Scientist: The target is a VRR-NUC domain-containing protein: MARSSRLESGFQDRLIESLKALFPGCMVFKMDQIQGLPDLLILYGEKWASLECKRSATAKKRPNQDYYVEKMNDMSFSRFVCPENKEEVLNELQQAFQP

The starting nanobody, numbered sequentially along its chain, is: DVQLVESGGGLVQAGGSLRVSCAASGRTSSLLTVGWFRQAPGKEREFVAAILLVNSNTYYADSVKGRFTISRDSAKNTVYLQMNSLKPEDTAVYYCAASDIVLTSPITTAEKYDYWGQGTQVTVSS

In silico complex, binder last:
């Protein structure tokens, strides 16, 4: 198994744990049916967000990923998230999910 | 990786105050929870306080509520534990611990913390 794929999966699982702790009752879905969609869709009450997980801030972003993150952020909240920026992203998401 | 170094321990009279510090270095941007634990001679390690870095929410053991305050500095590299109204039973080695996830339901569970410091001794004389 490739090291970078394992690191992203472990990071993603631990991020989901944090999302559920911050937003009790949220639903988190892994989106793997359409190439380029962000990894995670989060539903919280009447609000939603998507997150694309990267192993680092310098990890390459594919063109389809940029398109979906930009478009979904225009609709609600969407970000690339990595270990280096996750505190900031989660803080921003918490603000976006306030009534 | 992440390294945690405690400082500020020492000897203090009962009723006095002391501030211990936890300095984080390395890949500290990945941390989301920082906590303090303590261990007195012959006793198990026990939870003292924790802070969630995302929103600054704080948590305290019942034995220290109202006397201890956990906080984070403006540079975001150091977490403090201000200990007021100290009692002899507060005598212990104080350990800083941290995790790369948000801990809420198990925030008191030492096994959930990924990184640990070496500890700083606090001694409260009667």
């Amino acid at each position: 198994m490739a090291r970078s794929s394992r690191l992203e999966s472990g990071f993603q699982d631990r991020l989901i744990e944090s999302l559920k702790a911050l937003f009790p009752g949220c639903m988190v879905f892994k989106m793997d049916q359409i190439q380029g969609l962000p990894d995670l869709l989060i539903l919280y009450g009447e609000k939603w967000a998507s997150l694309e997980c990267k192993r680092s801030a310098t990890a390459k972003k594919r063109p389809n990923q940029d398109y979906y993150v930009e478009k979904m952020n225009d609709m609600s909240f969407s970000r690339f998230v990595c270990p280096e920026n996750k505190e900031e992203v989660l803080n921003e998401l918490q603000q976006a999910f306030q009534p | 990786d992440v390294q945690l170094v405690e400082s500020g321990g020492g000897l203090v009279q009962a009723g006095g105050s002391l501030r211990v510090s936890c300095a984080a270095s390395g890949r500290t941007s990945s941390l989301l929870t920082v906590g303090w634990f303590r261990q007195a001679p012959g006793k198990e390690r026990e939870f003292v306080a924790a802070i969630l870095l995302v929103n600054s929410n704080t948590y305290y053991a019942d034995s220290v509520k109202g006397r201890f305050t956990i906080s984070r500095d403006s540079a975001k590299n150091t977490v403090y534990l201000q200990m007021n109204s100290l009692k002899p039973e507060d005598t212990a080695v104080y350990y800083c611990a941290a995790s790369d996830i948000v801990l809420t339901s198990p925030i008191t569970t030492a096994e959930k913390y990924d990184y640990w410091g070496q500890g700083t001794q606090v001694t409260v004389s009667s």

Colleague: Every structure and effect here is computed rather than measured, with outcomes resting on how a structure prediction model scores the interface.

Scientist: What happens to the nanobody with p.Val54Leu in CDR2 and p.Thr104Val in CDR3?

Colleague: Predicted binding is much weaker, so the starting design remains our reference, the best so far. Leu54 keeps valine's contacts with target Leu22, Leu90 and Asn91 and adds Glu87, but loses the backbone hydrogen bond to Asn91. Val104 only grazes target Ala21, where threonine rests against it. Either substitution could be responsible.

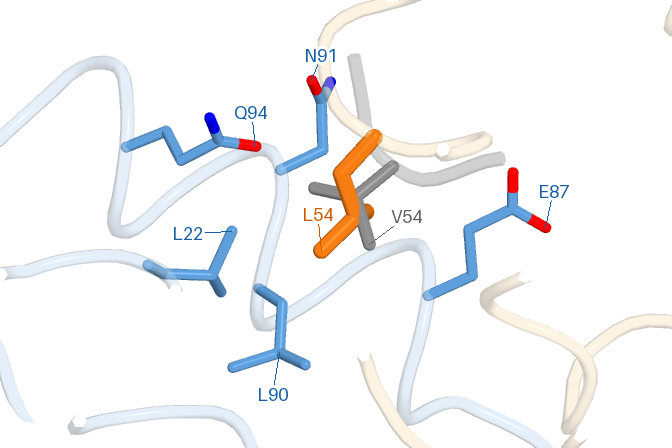
The p.Val54Leu site beside target Leu22, Glu87, Leu90 and Asn91, with the old side chain gray, the new one orange and target residues blue. Here and below, any dashes link polar atoms that lie close in one sampled model; some don't hold up in repeat predictions, and the text doesn't count them.

Scientist: What about p.Leu32Gln in CDR1 with p.Ile101Tyr in CDR3?

Colleague: That variant is far less likely to bind, by the model. In the reference, Leu32 lies against target Lys86 and Glu87, and Ile101 against target Arg14 and Glu17. The variant cannot be placed reliably, so its contacts are unknown.

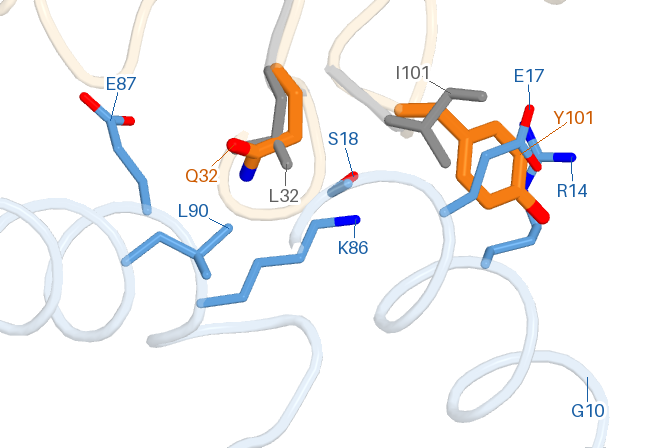
The p.Leu32Gln and p.Ile101Tyr variant laid onto the reference pose, near target Arg14, Glu17, Lys86 and Glu87.

Scientist: And p.Leu32Phe with p.Ile101Tyr?

Colleague: It is far inferior by the score, again without a dependable binding position. The shared tyrosine may be at fault, or binder position 32 may accept neither a polar amide nor a bulky ring. These steps cannot separate those explanations.

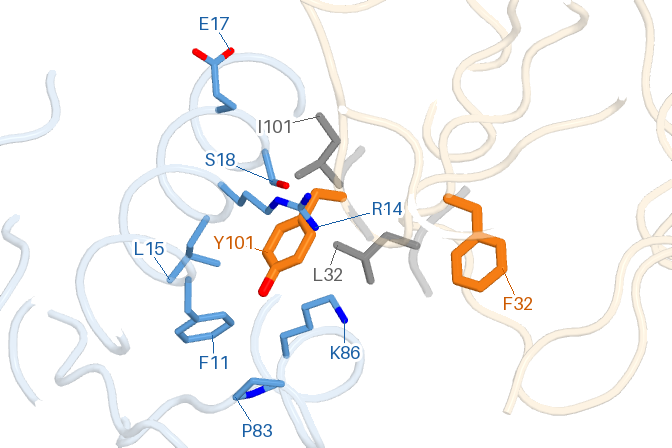
The p.Leu32Phe and p.Ile101Tyr sites with target Arg14, Glu17, Ser18 and Lys86.

Scientist: What does p.Leu53Phe do in CDR2?

Colleague: The nanobody is predicted to bind more tightly, and this becomes the reference. Leucine only brushes target Glu87, whereas phenylalanine settles against this helical residue. The broad ring plausibly covers more of the glutamate's hydrocarbon stem, since even charged side chains offer nonpolar surface.

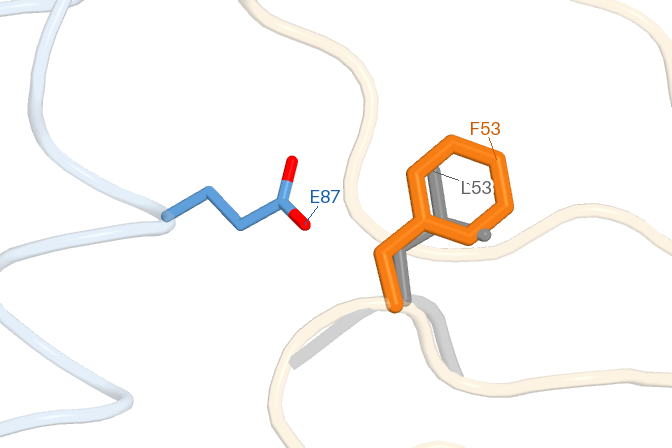
The p.Leu53Phe site next to target Glu87.

Scientist: How does p.Phe53Val fare with p.Asp114Glu in CDR3?

Colleague: The pair is predicted to be very damaging. Val53 still meets target Glu87, and Glu114 keeps aspartate's salt bridge to target Arg14, so the contacts don't explain it. Losing the ring's surface is one possibility.

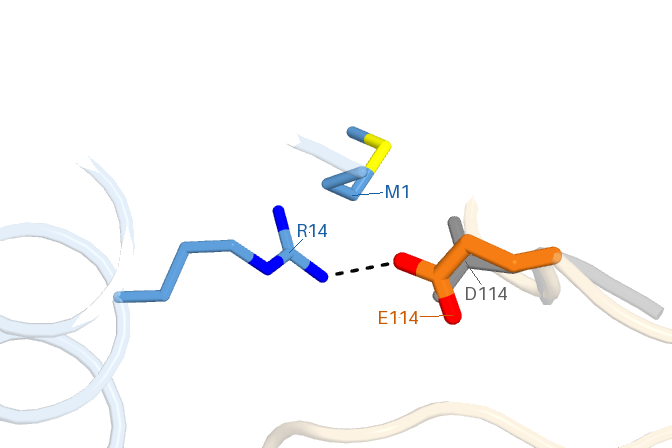
The p.Asp114Glu site with target Met1 and Arg14.

Scientist: What comes of p.Ser30Asp in CDR1 plus p.Leu103Ile in CDR3?

Colleague: Predicted binding is stronger, and both enter the reference. Binder residue 30 keeps its backbone hydrogen bond to target Lys86, while residue 103 has no lasting target contact before or after. Elsewhere, binder Lys112 gains a salt bridge to target Glu17. A negative charge near Lys86 might help, but neither substitution is tested alone.

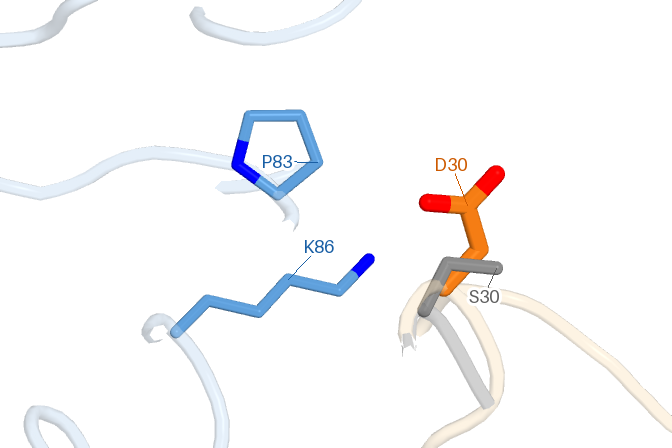
The p.Ser30Asp site beside target Pro83 and Lys86.

Scientist: And p.Asn55Phe in CDR2?

Colleague: This design is predicted to bind much more weakly. Asn55 both touches and hydrogen-bonds to target Gln94, while phenylalanine keeps only the touch. Its backbone gains a hydrogen bond to target Asn91, but binder Val54 loses its own. A small polar amide seems better suited to this polar stretch of helix.

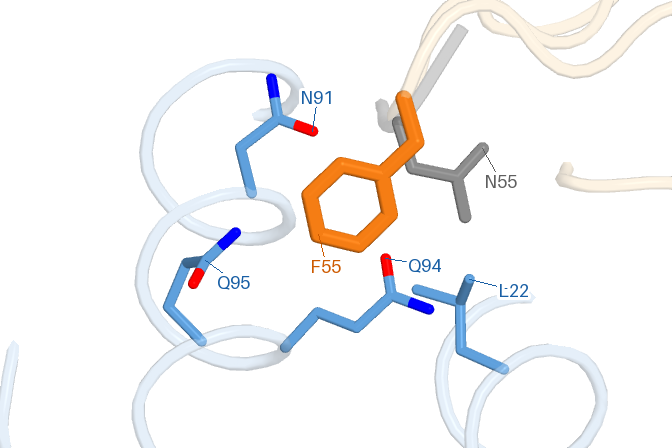
The p.Asn55Phe site among target Leu22, Asn91, Gln94 and Gln95.

Scientist: What is the effect of p.Asn57Arg, also in CDR2?

Colleague: It is predicted to be tolerated, with about the same result, so the reference stands. Neither side chain steadily engages the target, which probably explains the indifference. Binder Ser29 picks up contact with target Glu84 without evident benefit.

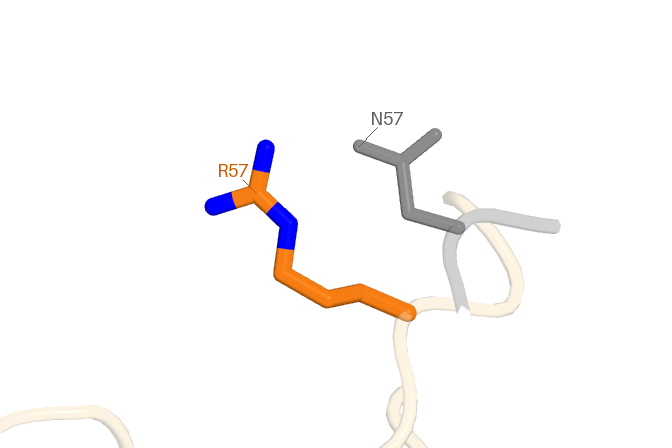
The p.Asn57Arg site, with no target residue close enough to draw.

Scientist: Suppose the step is p.Phe53Gln with p.Asp114Met?

Colleague: By the score, that is far inferior. Gln53 still lies against target Glu87, but Met114 gives up the salt bridge to target Arg14 and finds no steady replacement. New contacts from binder Ser29 to target Pro83 and Glu84 don't compensate. Ring and charge disappear together, so their costs can't be separated.

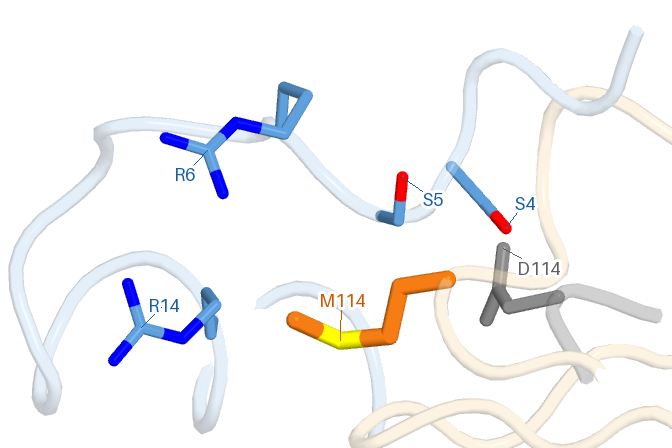
The p.Asp114Met site with target Ser4, Ser5, Arg6 and Arg14.

Scientist: What about p.Asn55Phe combined with p.Thr104Asn?

Colleague: The model finds it much less likely to bind and offers no trustworthy arrangement. In the reference, Asn55 hydrogen-bonds to target Gln94, and Thr104 rests on target Ala21 and bonds to its backbone. Phe55 is already predicted to be damaging alone, so this says little about Asn104.

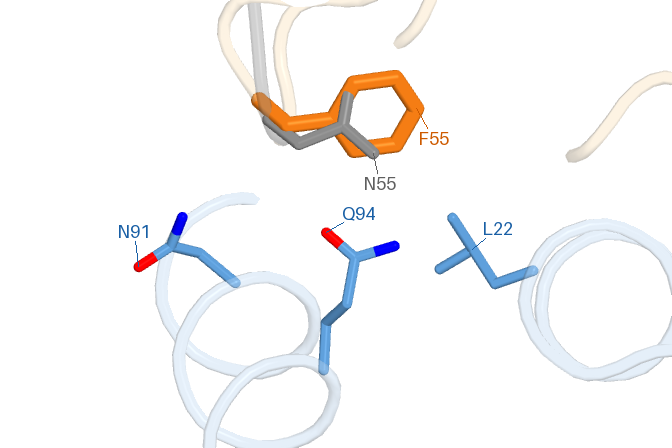
The p.Asn55Phe site, with the variant laid onto the reference pose, near target Leu22, Asn91 and Gln94.

Scientist: How about p.Asp30Trp with p.Asp114Gln?

Colleague: Predicted binding is essentially unchanged, and the reference is kept. Trp30 preserves the backbone hydrogen bond to target Lys86 and adds contact with Pro83 in a target loop. Gln114 loses the salt bridge and only skims target Arg14. Either that bridge is dispensable, or the ring against proline offsets its loss.

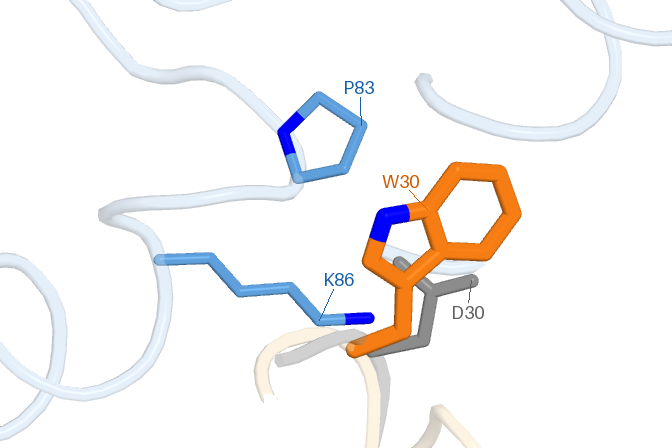
The p.Asp30Trp site beside target Pro83 and Lys86.

Scientist: What follows from p.Leu32Ile together with p.Ser99Ala in CDR3?

Colleague: Much weaker predicted binding. Ile32 contacts target Lys86 and Glu87 as leucine does, and Ala99 loses serine's faint touch on target Arg14. Binder Asp100 gains contact with that arginine, while binder Val54 no longer rests against target Asn91. These modest shifts don't clearly explain so large a drop, though isoleucine's branching near the backbone may fit poorly.

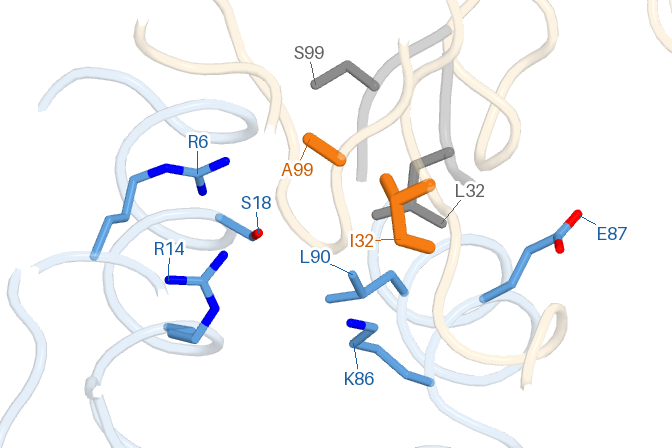
The p.Leu32Ile and p.Ser99Ala sites with target Arg14, Lys86, Glu87 and Leu90.

Scientist: And p.Phe53Ser by itself?

Colleague: It is predicted to be severely damaging. Serine keeps contact with target Glu87 and even adds a hydrogen bond to it. However, binder Val54 loses its backbone bond to target Asn91, and binder Asn55 lets go of target Gln94. Contacts gained at target Glu84 and Arg14 don't make up for that. I infer that the phenyl ring also helps seat its CDR2 neighbours.

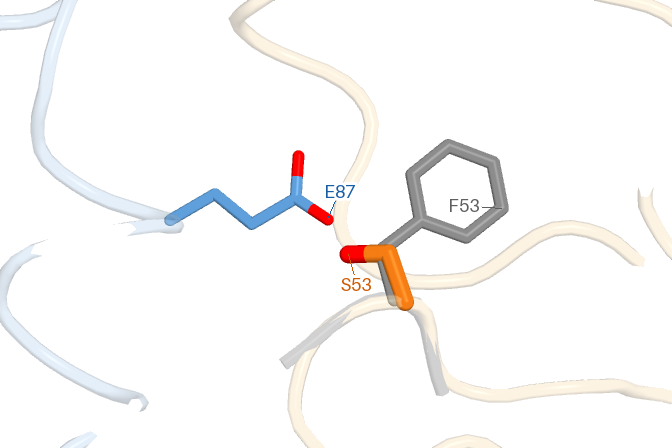
The p.Phe53Ser site next to target Glu87.

Scientist: Where does p.Leu32Ser with p.Asp114Asn lead?

Colleague: To a far inferior design by the score, with a shifted pose. Ser32 trades leucine's close fit against target Lys86 and Glu87 for a hydrogen bond to Lys86. Asn114 loses the bridge to target Arg14 and merely brushes target Arg3, Ser4 and Arg6. Binder Asp100 gains contact with Arg14, but binder Phe53 leaves Glu87 and binder Lys112 loses its bridge to target Glu17.

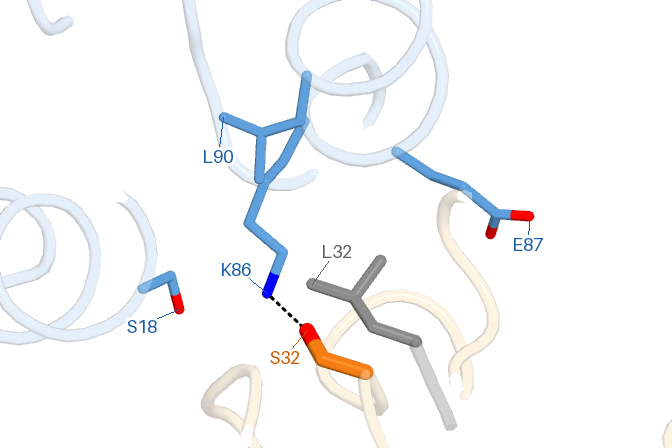
The p.Leu32Ser site among target Ser18, Lys86, Glu87 and Leu90.

Scientist: What about p.Leu31Ile in CDR1 and p.Pro106Gly in CDR3?

Colleague: This variant is predicted to bind more tightly and takes over as the reference. Binder residue 31 still only grazes target Glu87, and residue 106 still has no steady contact. Elsewhere, binder Ser29 gains contact with target Glu84. Binder Val54 gains contact with Glu87 and a backbone hydrogen bond to target Gln94, while ceasing to lean on target Asn91. The bridge from binder Lys112 to target Glu17 goes. The benefit looks indirect, perhaps from loops settling differently, and can't be assigned to either substitution.

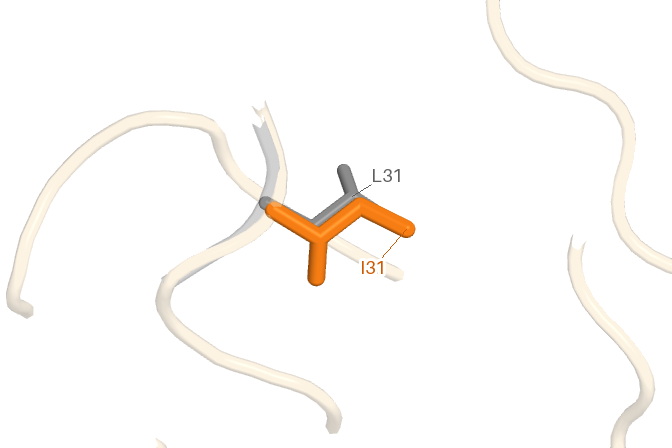
The p.Leu31Ile site, with no target residue near enough to draw.

Scientist: How do p.Phe53Trp and p.Thr104His fare?

Colleague: Predicted binding is far weaker. Trp53 still meets target Glu87, and His104 still meets target Ala21. Binder Lys112 regains its bridge to target Glu17, but binder Asn55 no longer nestles against target Gln94. Either larger side chain might disturb the fit, so keeping an aromatic at 53 is no guarantee.

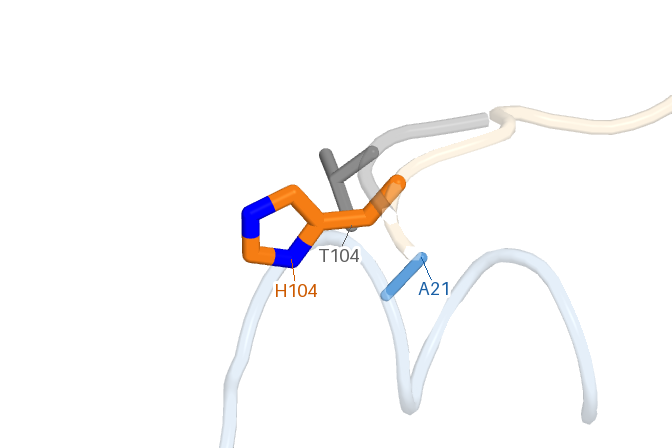
The p.Thr104His site beside target Ala21.

Scientist: And p.Phe53Asn with p.Thr104Asp?

Colleague: Together they are predicted to be highly damaging. Asn53 scarcely reaches target Glu87, while Asp104 stays against target Ala21. Binder Val54 leans on target Asn91 again, but loses Glu87 and its backbone bonds to Asn91 and Gln94. The binder's Lys112 bridge returns without rescuing the design. This fits a supporting role for Phe53 in CDR2, though the new charge at 104 may also cost something.

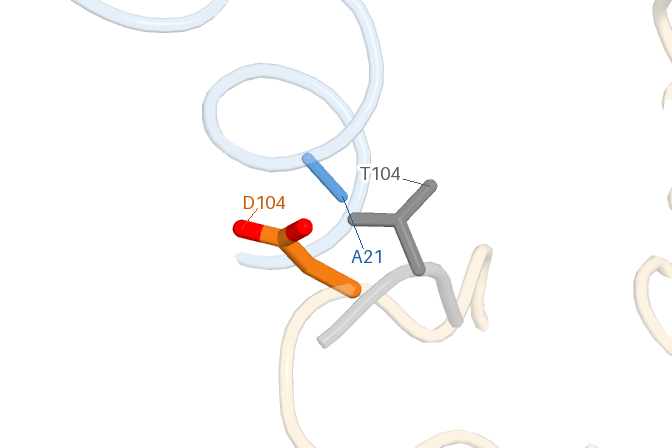
The p.Thr104Asp site beside target Ala21.

Scientist: What do p.Ser29Gln and p.Asp30Tyr do in CDR1?

Colleague: They are about level by the score, so neither is carried forward. Gln29 adds target Pro83 to serine's contact with Glu84. Tyr30 keeps the backbone bond to target Lys86 and reaches target Leu7 and Pro83. Binder Arg27 also forms a salt bridge with target Glu8, and binder Asp100 meets Leu7. Extra contacts need not mean stronger predicted binding.

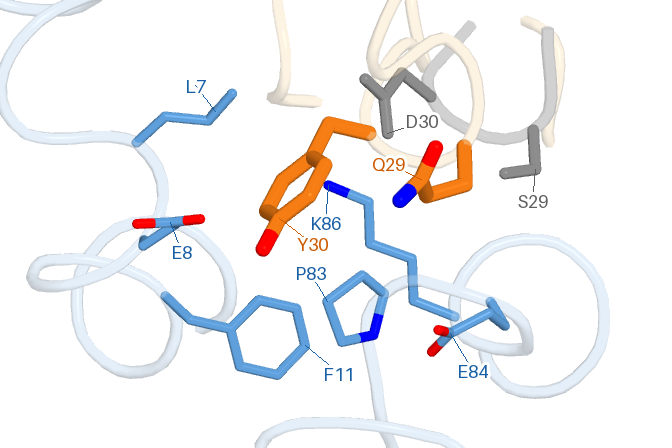
The p.Ser29Gln and p.Asp30Tyr sites with target Leu7, Glu8, Pro83, Glu84 and Lys86.

Scientist: What does p.Leu32Asp do alone?

Colleague: It makes the nanobody far less likely to bind, by the model. Aspartate forms a salt bridge with target Lys86 but gives up leucine's snug contact with Lys86 and Glu87. Binder Phe53 and Val54 both come off Glu87, and binder Ser29 leaves target Glu84, despite gains at target Asn91 and Arg14. This spot apparently needs a well-shaped nonpolar side chain more than a complementary charge.

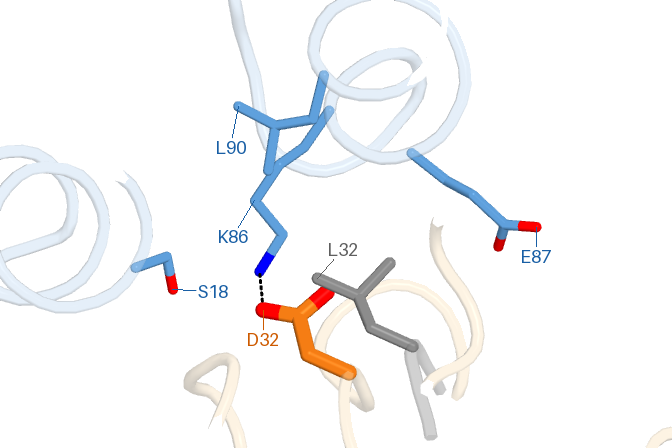
The p.Leu32Asp site among target Ser18, Lys86, Glu87 and Leu90.

Scientist: Which design is best overall?

Colleague: The reference carrying p.Ser30Asp, p.Leu31Ile, p.Leu53Phe, p.Leu103Ile and p.Pro106Gly. It is far superior to the start by the score, and its interface is confidently predicted. Its sequence is: DVQLVESGGGLVQAGGSLRVSCAASGRTSDILTVGWFRQAPGKEREFVAAILFVNSNTYYADSVKGRFTISRDSAKNTVYLQMNSLKPEDTAVYYCAASDIVITSGITTAEKYDYWGQGTQVTVSS

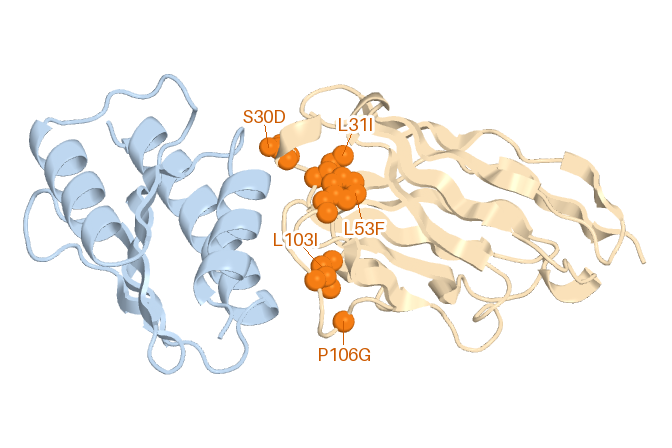
The whole final complex, with the target pale blue, the binder pale orange and side chains that differ from the start as orange spheres.

Scientist: So what does this target want from a binder?

Colleague: The predictions favor nonpolar cover over the target helix bearing Lys86, Glu87 and Leu90, supplied by binder Leu32, Phe53 and Val54, with the small amide of Asn55 bonding to target Gln94. Single substitutions support leucine at 32, phenylalanine at 53 and asparagine at 55 most directly. Binder framework Arg72 adds a salt bridge to Glu87.

In CDR3, Asp100 and Asp114 pair with target Arg14, Ile101 lies against target Arg14 and Glu17, Val102 covers target Ser18, Ala21 and Leu22, and Thr104 meets Ala21. Binder Arg72, Asp100 and Val102 are never varied, and positions 54, 101, 104 and 114 change only in pairs, so their requirements are less certain. Binder position 30 bonds through its backbone and appears to accept quite different side chains.

The predictions argue against trading Leu32 or Phe53 for polar residues, even for a new salt bridge or hydrogen bond, and against a bulky ring at 55. They favor keeping those nonpolar shapes while preserving CDR2's hydrogen bonds to target Asn91 and Gln94.